Engineer: The target is a putative bacterial pterin-4-alpha-carbinolamine dehydratase.

Target sequence: MTIQPASDQHLQAFLNSHPHWTVHNQKLHGQWVFENFVQAFAFMTAVALTAEAANHHPDWSNQYQRVTIDLTTHEAGGITQRDFELAEQIDRIVDHFQQGK

Starting minibinder: MNKERLLEELAELIRYYGVDEDDEDSEIAEAVAGGGIMALALLFPDMSEEEIKEEVKKTLDEHGIDAEKVMRYYERFMERLRKARQ

In silico complex, binder last:
């Protein structure tokens, strides 16, 4: 089953309405800094369960209180609606943490 | 989205990271319990926090995991989170 990459128009609309996400190396890219490592790891745990529920998983890394997330749909060769949906869920998770400044 | 599957996944994470161990100061245990239960509440908004906690406790009991200890870690996480948000 083949899902297609989002059109440039759909991608731009998403970016305009979701300012925490950018495009980096043809993936949705987001980075957040939390108050401490415990908050960052708790955020990652919440994202992990959400990704598992969606059967769609991020490329990501963590350095102390910083979490970097890249989203793409590998089988489509680019960013798809599945990436947009997971990104929106991640934004909701971030809101609950009141991401540290 | 299958609630029962997600409850099982959380139980596996708790076992893997040793949240039910005797280490009362584990930061990882707090993070896993806190982040995991929070995610379930976000994924199932029609359920109250109490209903989510009861489902988690039930699943942990079925797996022989000390649910009361896990809930103490969750409450510590929530307390820290509320303070950070002030």
């Amino acid at each position: 089953m083949t899902i297609q990459p989002a059109s440039d128009q759909h991608l731009q609309a998403f970016l305009n309405s979701h300012p925490h996400w950018t495009v980096h190396n043809q993936k949705l890219h987001g980075q957040w800094v939390f108050e401490n490592f415990v908050q960052a790891f708790a955020f990652m745990t919440a994202v992990a369960l959400t990704a598992e529920a969606a059967n769609h998983h991020p490329d990501w890394s963590n350095q102390y209180q910083r979490v970097t997330i890249d989203l793409t749909t590998h089988e489509a060769g680019g960013i798809t609606q599945r990436d947009f949906e997971l990104a929106e869920q991640i934004d909701r998770i971030v809101d609950h943490f009141q991401q540290g400044k | 989205m299958n609630k029962e599957r997600l409850l099982e996944e959380l139980a596996e994470l708790i076992r893997y990271y040793g949240v039910d161990e005797d280490d009362e100061d584990s930061e990882i245990a707090e993070a896993v319990a806190g982040g995991g239960i929070m995610a379930l509440a976000l994924l199932f908004p029609d359920m109250s926090e109490e209903e989510i906690k009861e489902e988690v406790k039930k699943t942990l009991d079925e797996h022989g995991i000390d649910a009361e200890k896990v809930m103490r870690y969750y409450e510590r996480f929530m307390e820290r989170l509320r303070k950070a948000r002030q």

All structures and outcomes here are computed predictions, not measurements.

Is predicted binding better after the binder substitutions Y17E+L43A, or not?

Analyst: It's worse. In the starting binder, Tyr17 rests against target Phe41 and Leu43 against target Thr50. The mutant has no reliable placement, perhaps because it puts a charge beside an aromatic ring and removes hydrophobic bulk.

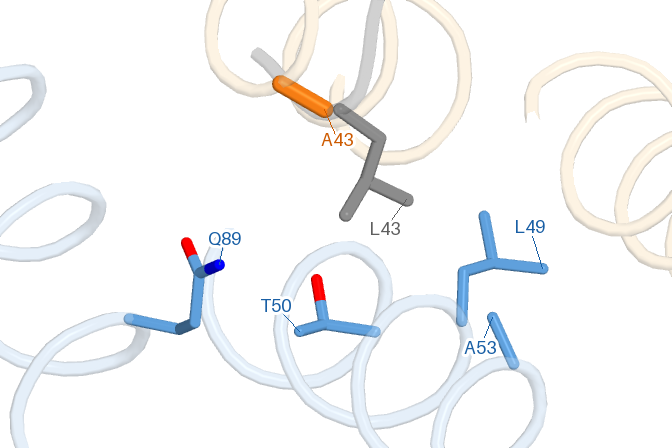
L43A near target Leu49, Thr50 and Ala53, with the old side chain gray, the new one orange and target residues blue. Dashes in these pictures mark polar contacts in a single prediction; a bond that most other predictions lack is treated as absent in the text.

Engineer: Consider E9G+G36T. Does it raise, lower or preserve predicted binding?

Analyst: It lowers it. Binder Glu9 sits near the like-charged target Glu52, and binder Gly36 grazes target Thr45 and Leu49. The mutant's position is uncertain. Glycine may weaken the first helix, or threonine may crowd a tight spot.

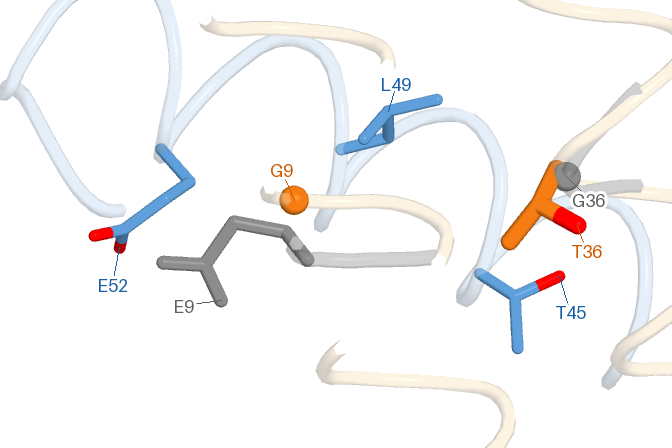
E9G+G36T with target Thr45, Leu49 and Glu52.

Engineer: Is I28V+A39P expected to outperform the running best?

Analyst: No, it is expected to underperform, with no clear binding arrangement. In the binder's second helix, Ile28 meets target Phe37 and Phe41, and Ala39 meets target Ala46 and Leu49. Proline probably disrupts that helix, while valine offers less reach.

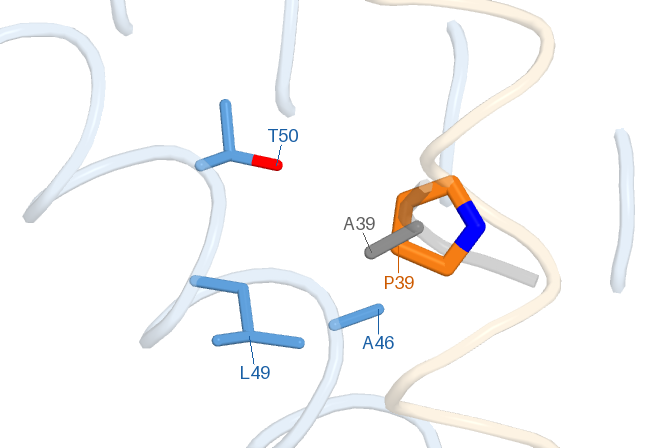
A39P with target Ala46, Leu49 and Thr50.

Engineer: Does L6W+R80Y outperform the running best at modelled binding?

Analyst: No, it underperforms. Binder Leu6 lies against target Ala53, while binder Arg80 only brushes target Gln39. Tryptophan may be too bulky, but the mutant's placement is too doubtful to show that.

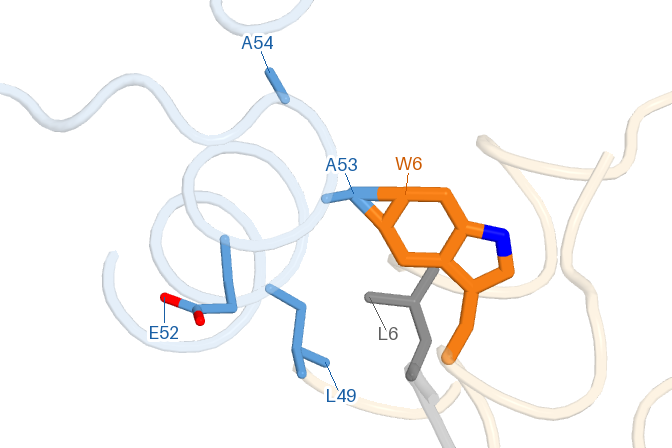
L6W with target Leu49, Glu52 and Ala53.

Engineer: Is predicted binding better after L42F+L43G, or not?

Analyst: It's worse. Binder Leu42 contacts target Ile93 and His96, and binder Leu43 covers target Thr50. No dependable complex emerges for the mutant. A rigid ring may fit poorly, and glycine gives up both a side chain and helix stability.

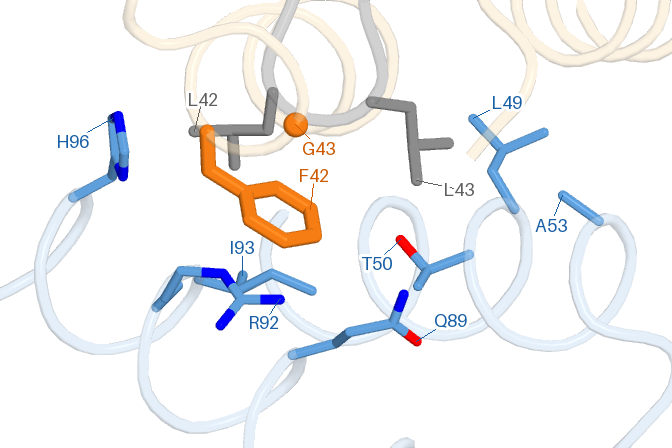
L42F+L43G with target Thr50, Ile93 and His96.

Engineer: Consider L10F+A31M. Does it raise, lower or preserve computed binding?

Analyst: It lowers it sharply. Binder Ala31 nestles among target Val38, Phe41 and Ala42, while binder Leu10 skims target Leu49. Both side chains grow and the binding mode becomes unclear, possibly because methionine overfills alanine's space.

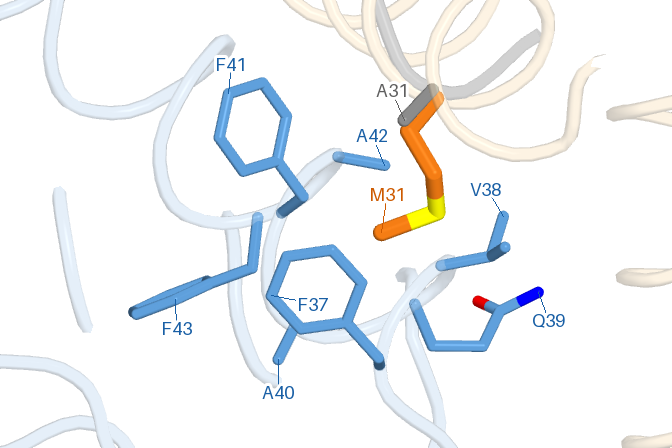
A31M laid onto the earlier design's pose, near target Val38, Phe41 and Ala42.

Engineer: Is it fair to say E9R+S26N+L42M outperforms the running best?

Analyst: Yes, by a wide predicted margin, and it replaces the start as the running best. Binder Arg9 forms a salt bridge with target Glu52, turning repulsion into attraction. The flexible binder Met42 keeps target Ile93 and His96 and also reaches Arg92. Binder Leu6 gains contact with target Glu52, and binder Leu10 with target Leu49. Binder loop position 26 has no lasting contact before or after. The charge reversal is a plausible cause, though it isn't isolated.

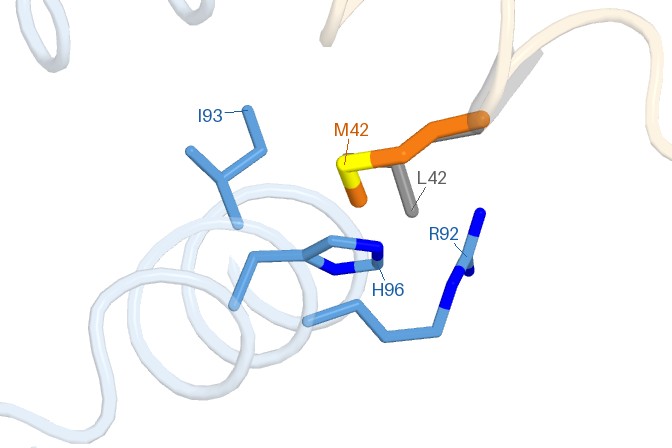
L42M with target Arg92, Ile93 and His96.

Engineer: Does L6I+L10R outperform the running best at predicted binding?

Analyst: No, it falls far short. Binder Ile6 keeps target Ala53 but loses Glu52, and binder Arg10 takes leucine's place against target Leu49. Binder Leu13 gains that same leucine, while binder Leu81 loses target Phe97. A charge against a hydrophobic side chain may be costly.

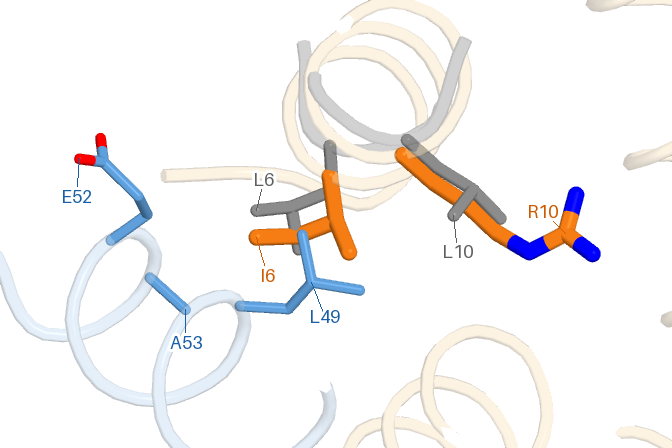
L6I+L10R with target Leu49, Glu52 and Ala53.

Engineer: Is modelled binding better after F77Y+L81I, or not?

Analyst: It's much worse. Binder Tyr77 retains phenylalanine's contacts with target Ala42 and Phe97, but binder Ile81 loses leucine's hold on Phe97. Binder Leu10 also leaves target Leu49. The lost packing, or a hydroxyl in a nonpolar patch, could be responsible.

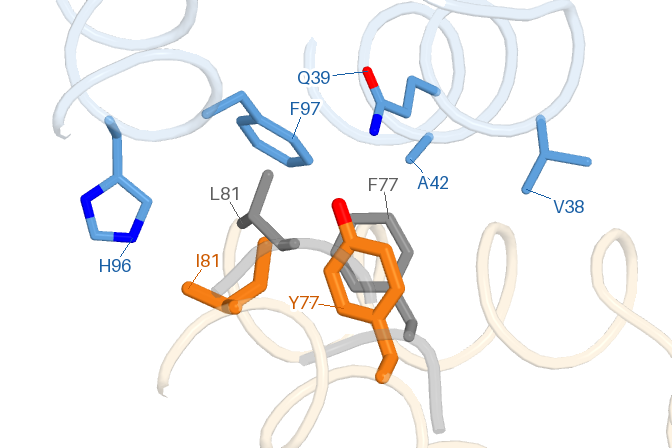
F77Y+L81I with target Val38, Ala42 and Phe97.

Engineer: Consider E30Q+L43A. Does it raise, lower or preserve predicted binding?

Analyst: It lowers it greatly, leaving no trustworthy placement. In the running best, Glu30 touches target Val38, and Leu43 spans target Thr50 and Ala53. Shortening Leu43 again accompanies a loss, suggesting its bulk matters, although it never changes alone.

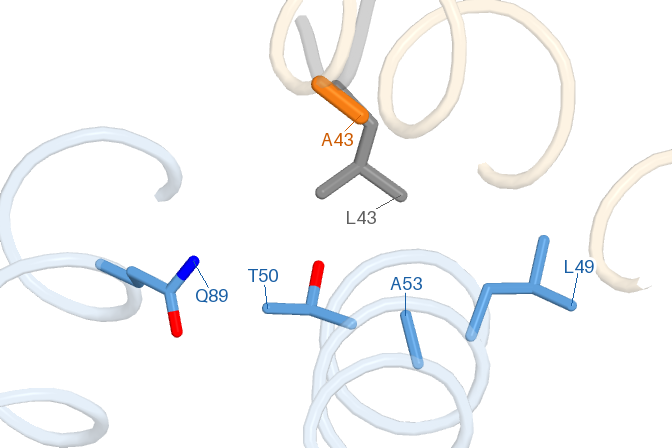
L43A with target Leu49, Thr50 and Ala53.

Engineer: Is I28M+A29L expected to outperform the running best?

Analyst: Yes, it is predicted to bind better, and both substitutions carry forward. Binder Met28 meets target Phe37 and Phe41, as isoleucine does. Binder position 29 makes no stable contact either way, and binder Leu10 loses target Leu49. Methionine may adapt better to the rings, but the contacts don't explain the gain.

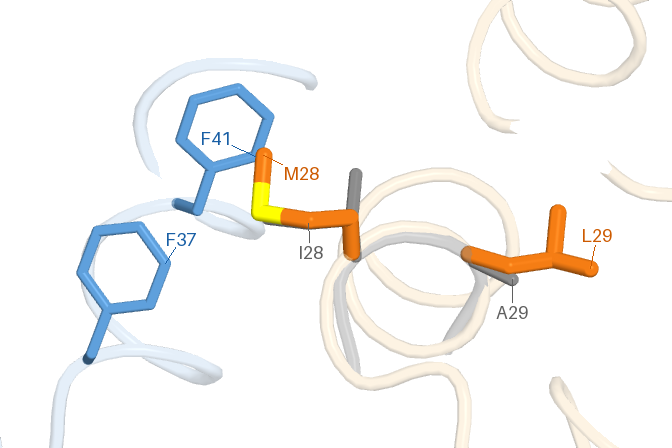
I28M+A29L with target Phe37 and Phe41.

Engineer: Does L13V+M42Q outperform the running best at computed binding?

Analyst: No, it underperforms badly. Binder Gln42 trades methionine's packing against target Arg92, Ile93 and His96 for hydrogen bonds to the side chain and backbone of target Gln89. Binder position 13 loses its faint touch on target Thr45. Packing also disappears between binder Arg9 and target Glu52, and between binder Glu30 and target Val38. The hydrogen bonds apparently don't repay these losses.

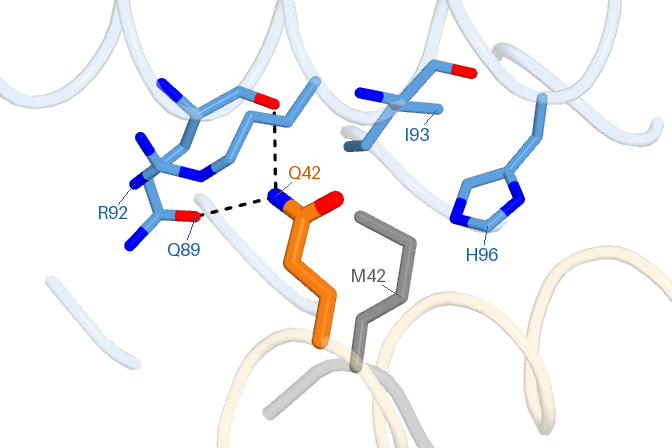
M42Q with target Gln89, Arg92, Ile93 and His96.

Engineer: Is predicted binding better after M42L+F77W, or not?

Analyst: It's far worse. Binder Leu42 keeps target Ile93 but loses Arg92 and His96, while binder Trp77 still meets target Ala42 and Phe97. Leucine's shorter reach or tryptophan's larger ring could each contribute.

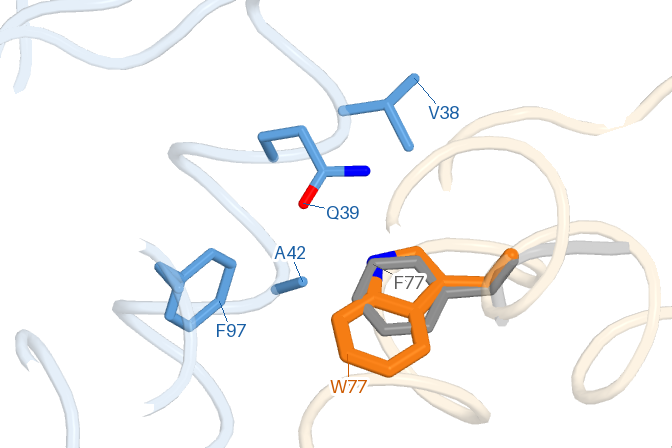
F77W with target Val38, Ala42 and Phe97.

Engineer: Consider M1A+L6A+M38L. Does it raise, lower or preserve modelled binding?

Analyst: It lowers it steeply. Binder position 1 lets go of target Ala53, and position 6 gives up target Glu52 and Ala53, merely grazing Leu49. Binder Leu38 keeps target His96 and Phe97. Binder Arg9 and Leu10 gain target Leu49, which seemingly fails to make up for the trimmed side chains.

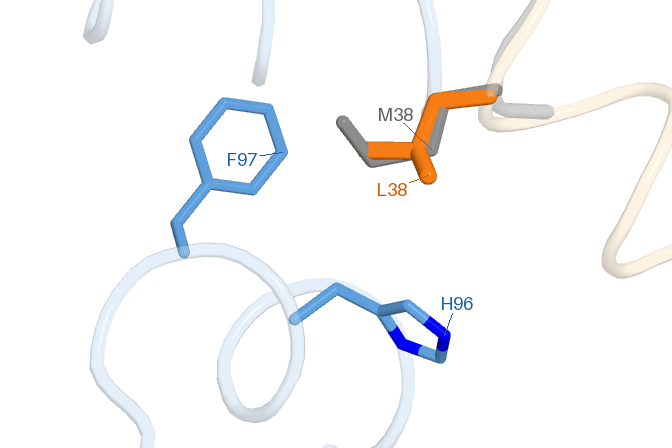
M38L with target His96 and Phe97.

Engineer: Is it fair to say M1W+A31M outperforms the running best?

Analyst: No, its predicted binding is far weaker, and its placement is unresolved. Binder Met1 normally leans on target Ala53, and binder Ala31 on target Val38, Phe41 and Ala42. This repeat loss with A31M suggests crowding, though tryptophan may share the blame.

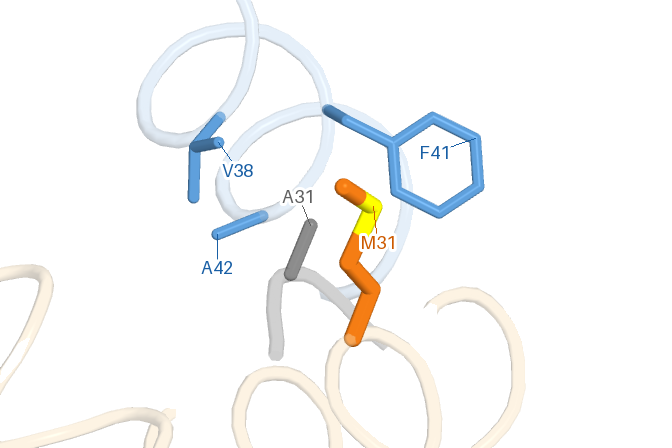
A31M with target Val38, Phe41 and Ala42.

Engineer: Does E27F+A31V+A84T outperform the running best at predicted binding?

Analyst: No, it does much worse. Binder Glu27 lies against target Val38, and binder Ala84 just reaches target Glu35 and Gln39. The new contacts can't be read reliably, but even valine, branched and less suited to helices, may be too much for binder position 31.

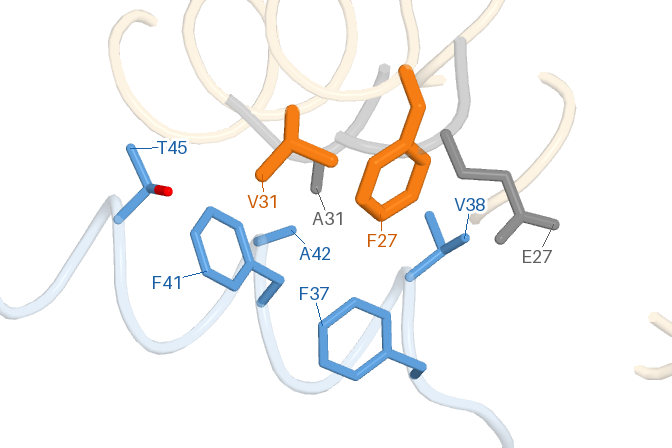
E27F+A31V with target Val38, Phe41 and Ala42.

Engineer: Is computed binding better after A31L+L81H, or not?

Analyst: It's far worse, with no convincing complex. Leucine again enlarges the snug binder position 31, and histidine puts a polar ring where binder Leu81 meets target Phe97. Either could spoil the fit.

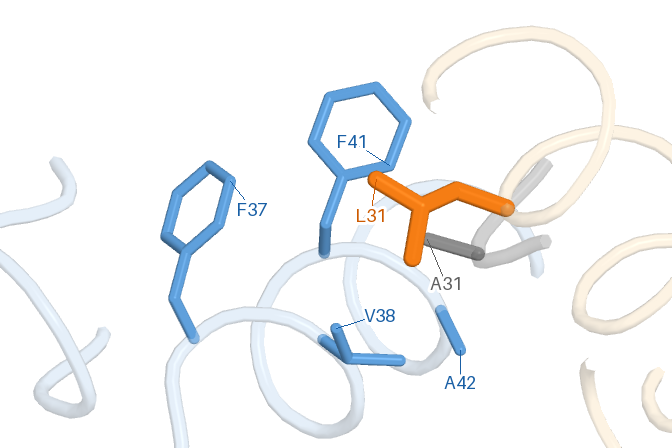
A31L with target Phe37, Val38, Phe41 and Ala42.

Engineer: Consider M1N+A31G. Does it raise, lower or preserve predicted binding?

Analyst: It roughly preserves it, so the running best stays. Binder Asn1 loses target Ala53, and binder Gly31 only skims target Val38, Phe41, Ala42 and Thr45. This suggests that the Met1 contact is dispensable and that smallness matters more than packing at position 31.

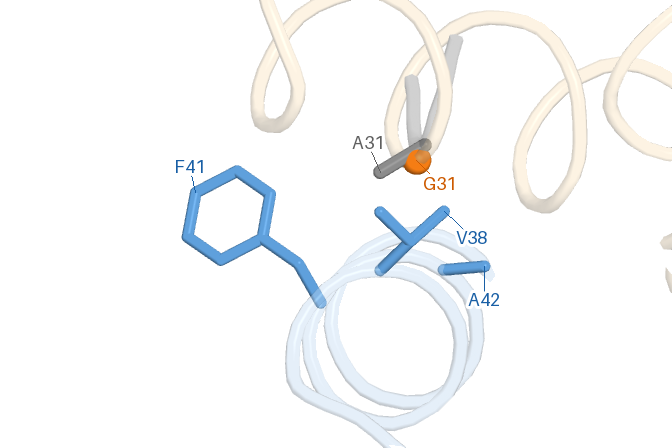
A31G with target Val38, Phe41 and Ala42.

Engineer: Is A84S+R85L expected to outperform the running best?

Analyst: Yes, it is predicted to bind better and becomes the running best. Binder Ser84 hydrogen-bonds to target Gln39, which alanine only brushes. Binder Leu85 rests against target Gln98, giving up arginine's contact with target Phe97 and its hydrogen bond to the target His96 backbone. Binder Phe77 also gains target Val38. The small hydroxyl plausibly suits this polar edge, but neither substitution is tested alone.

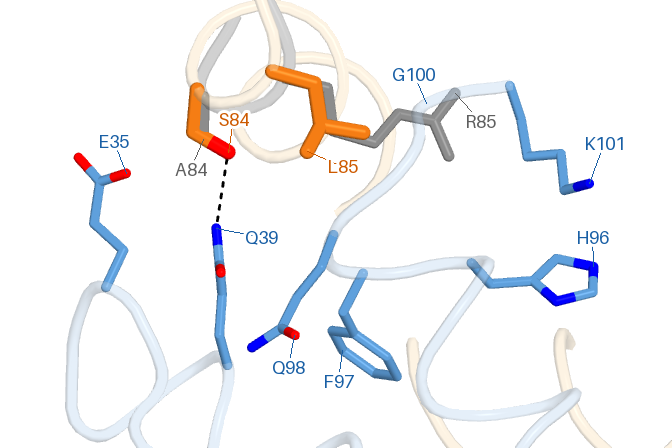
A84S+R85L with target Gln39, His96, Phe97 and Gln98.

Engineer: Which design is best overall?

Analyst: The one carrying E9R+S26N+I28M+A29L+L42M+A84S+R85L. It is predicted to bind far better than the start, with a confidently modelled interface.

Final sequence: MNKERLLERLAELIRYYGVDEDDEDNEMLEAVAGGGIMALAMLFPDMSEEEIKEEVKKTLDEHGIDAEKVMRYYERFMERLRKSLQ

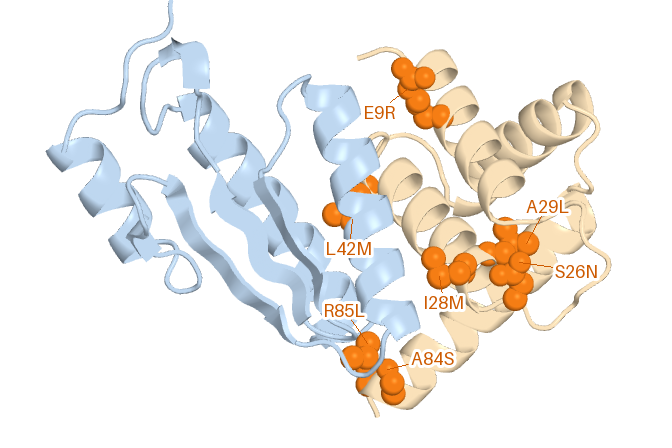
The final complex, with the target pale blue, the binder pale orange and side chains that differ from the start as orange spheres.

Engineer: What does this target want from a binder?

Analyst: The predictions favor closely fitted hydrophobic side chains along the target's helices. On the binder's second helix, that means Met28 against target Phe37 and Phe41, Met42 across target Arg92, Ile93 and His96, and Leu43 over target Thr50 and Ala53, with alanine or glycine at binder position 31 and alanine at 39. Binder Tyr17 and Val32 also cover target Phe41, while binder Met38, Phe77 and Leu81 gather around target Phe97.

At the edges they favor polar complements: binder Arg5 and Arg9 for target Glu52, and binder Ser84 for target Gln39.

Because substitutions come in groups, the cautions are inferences. In the binder, avoid enlarging position 31, shortening 6 or 43, putting proline in the second helix, reshaping the Phe77 and Leu81 pair, or trading hydrophobic contacts for charged or polar groups.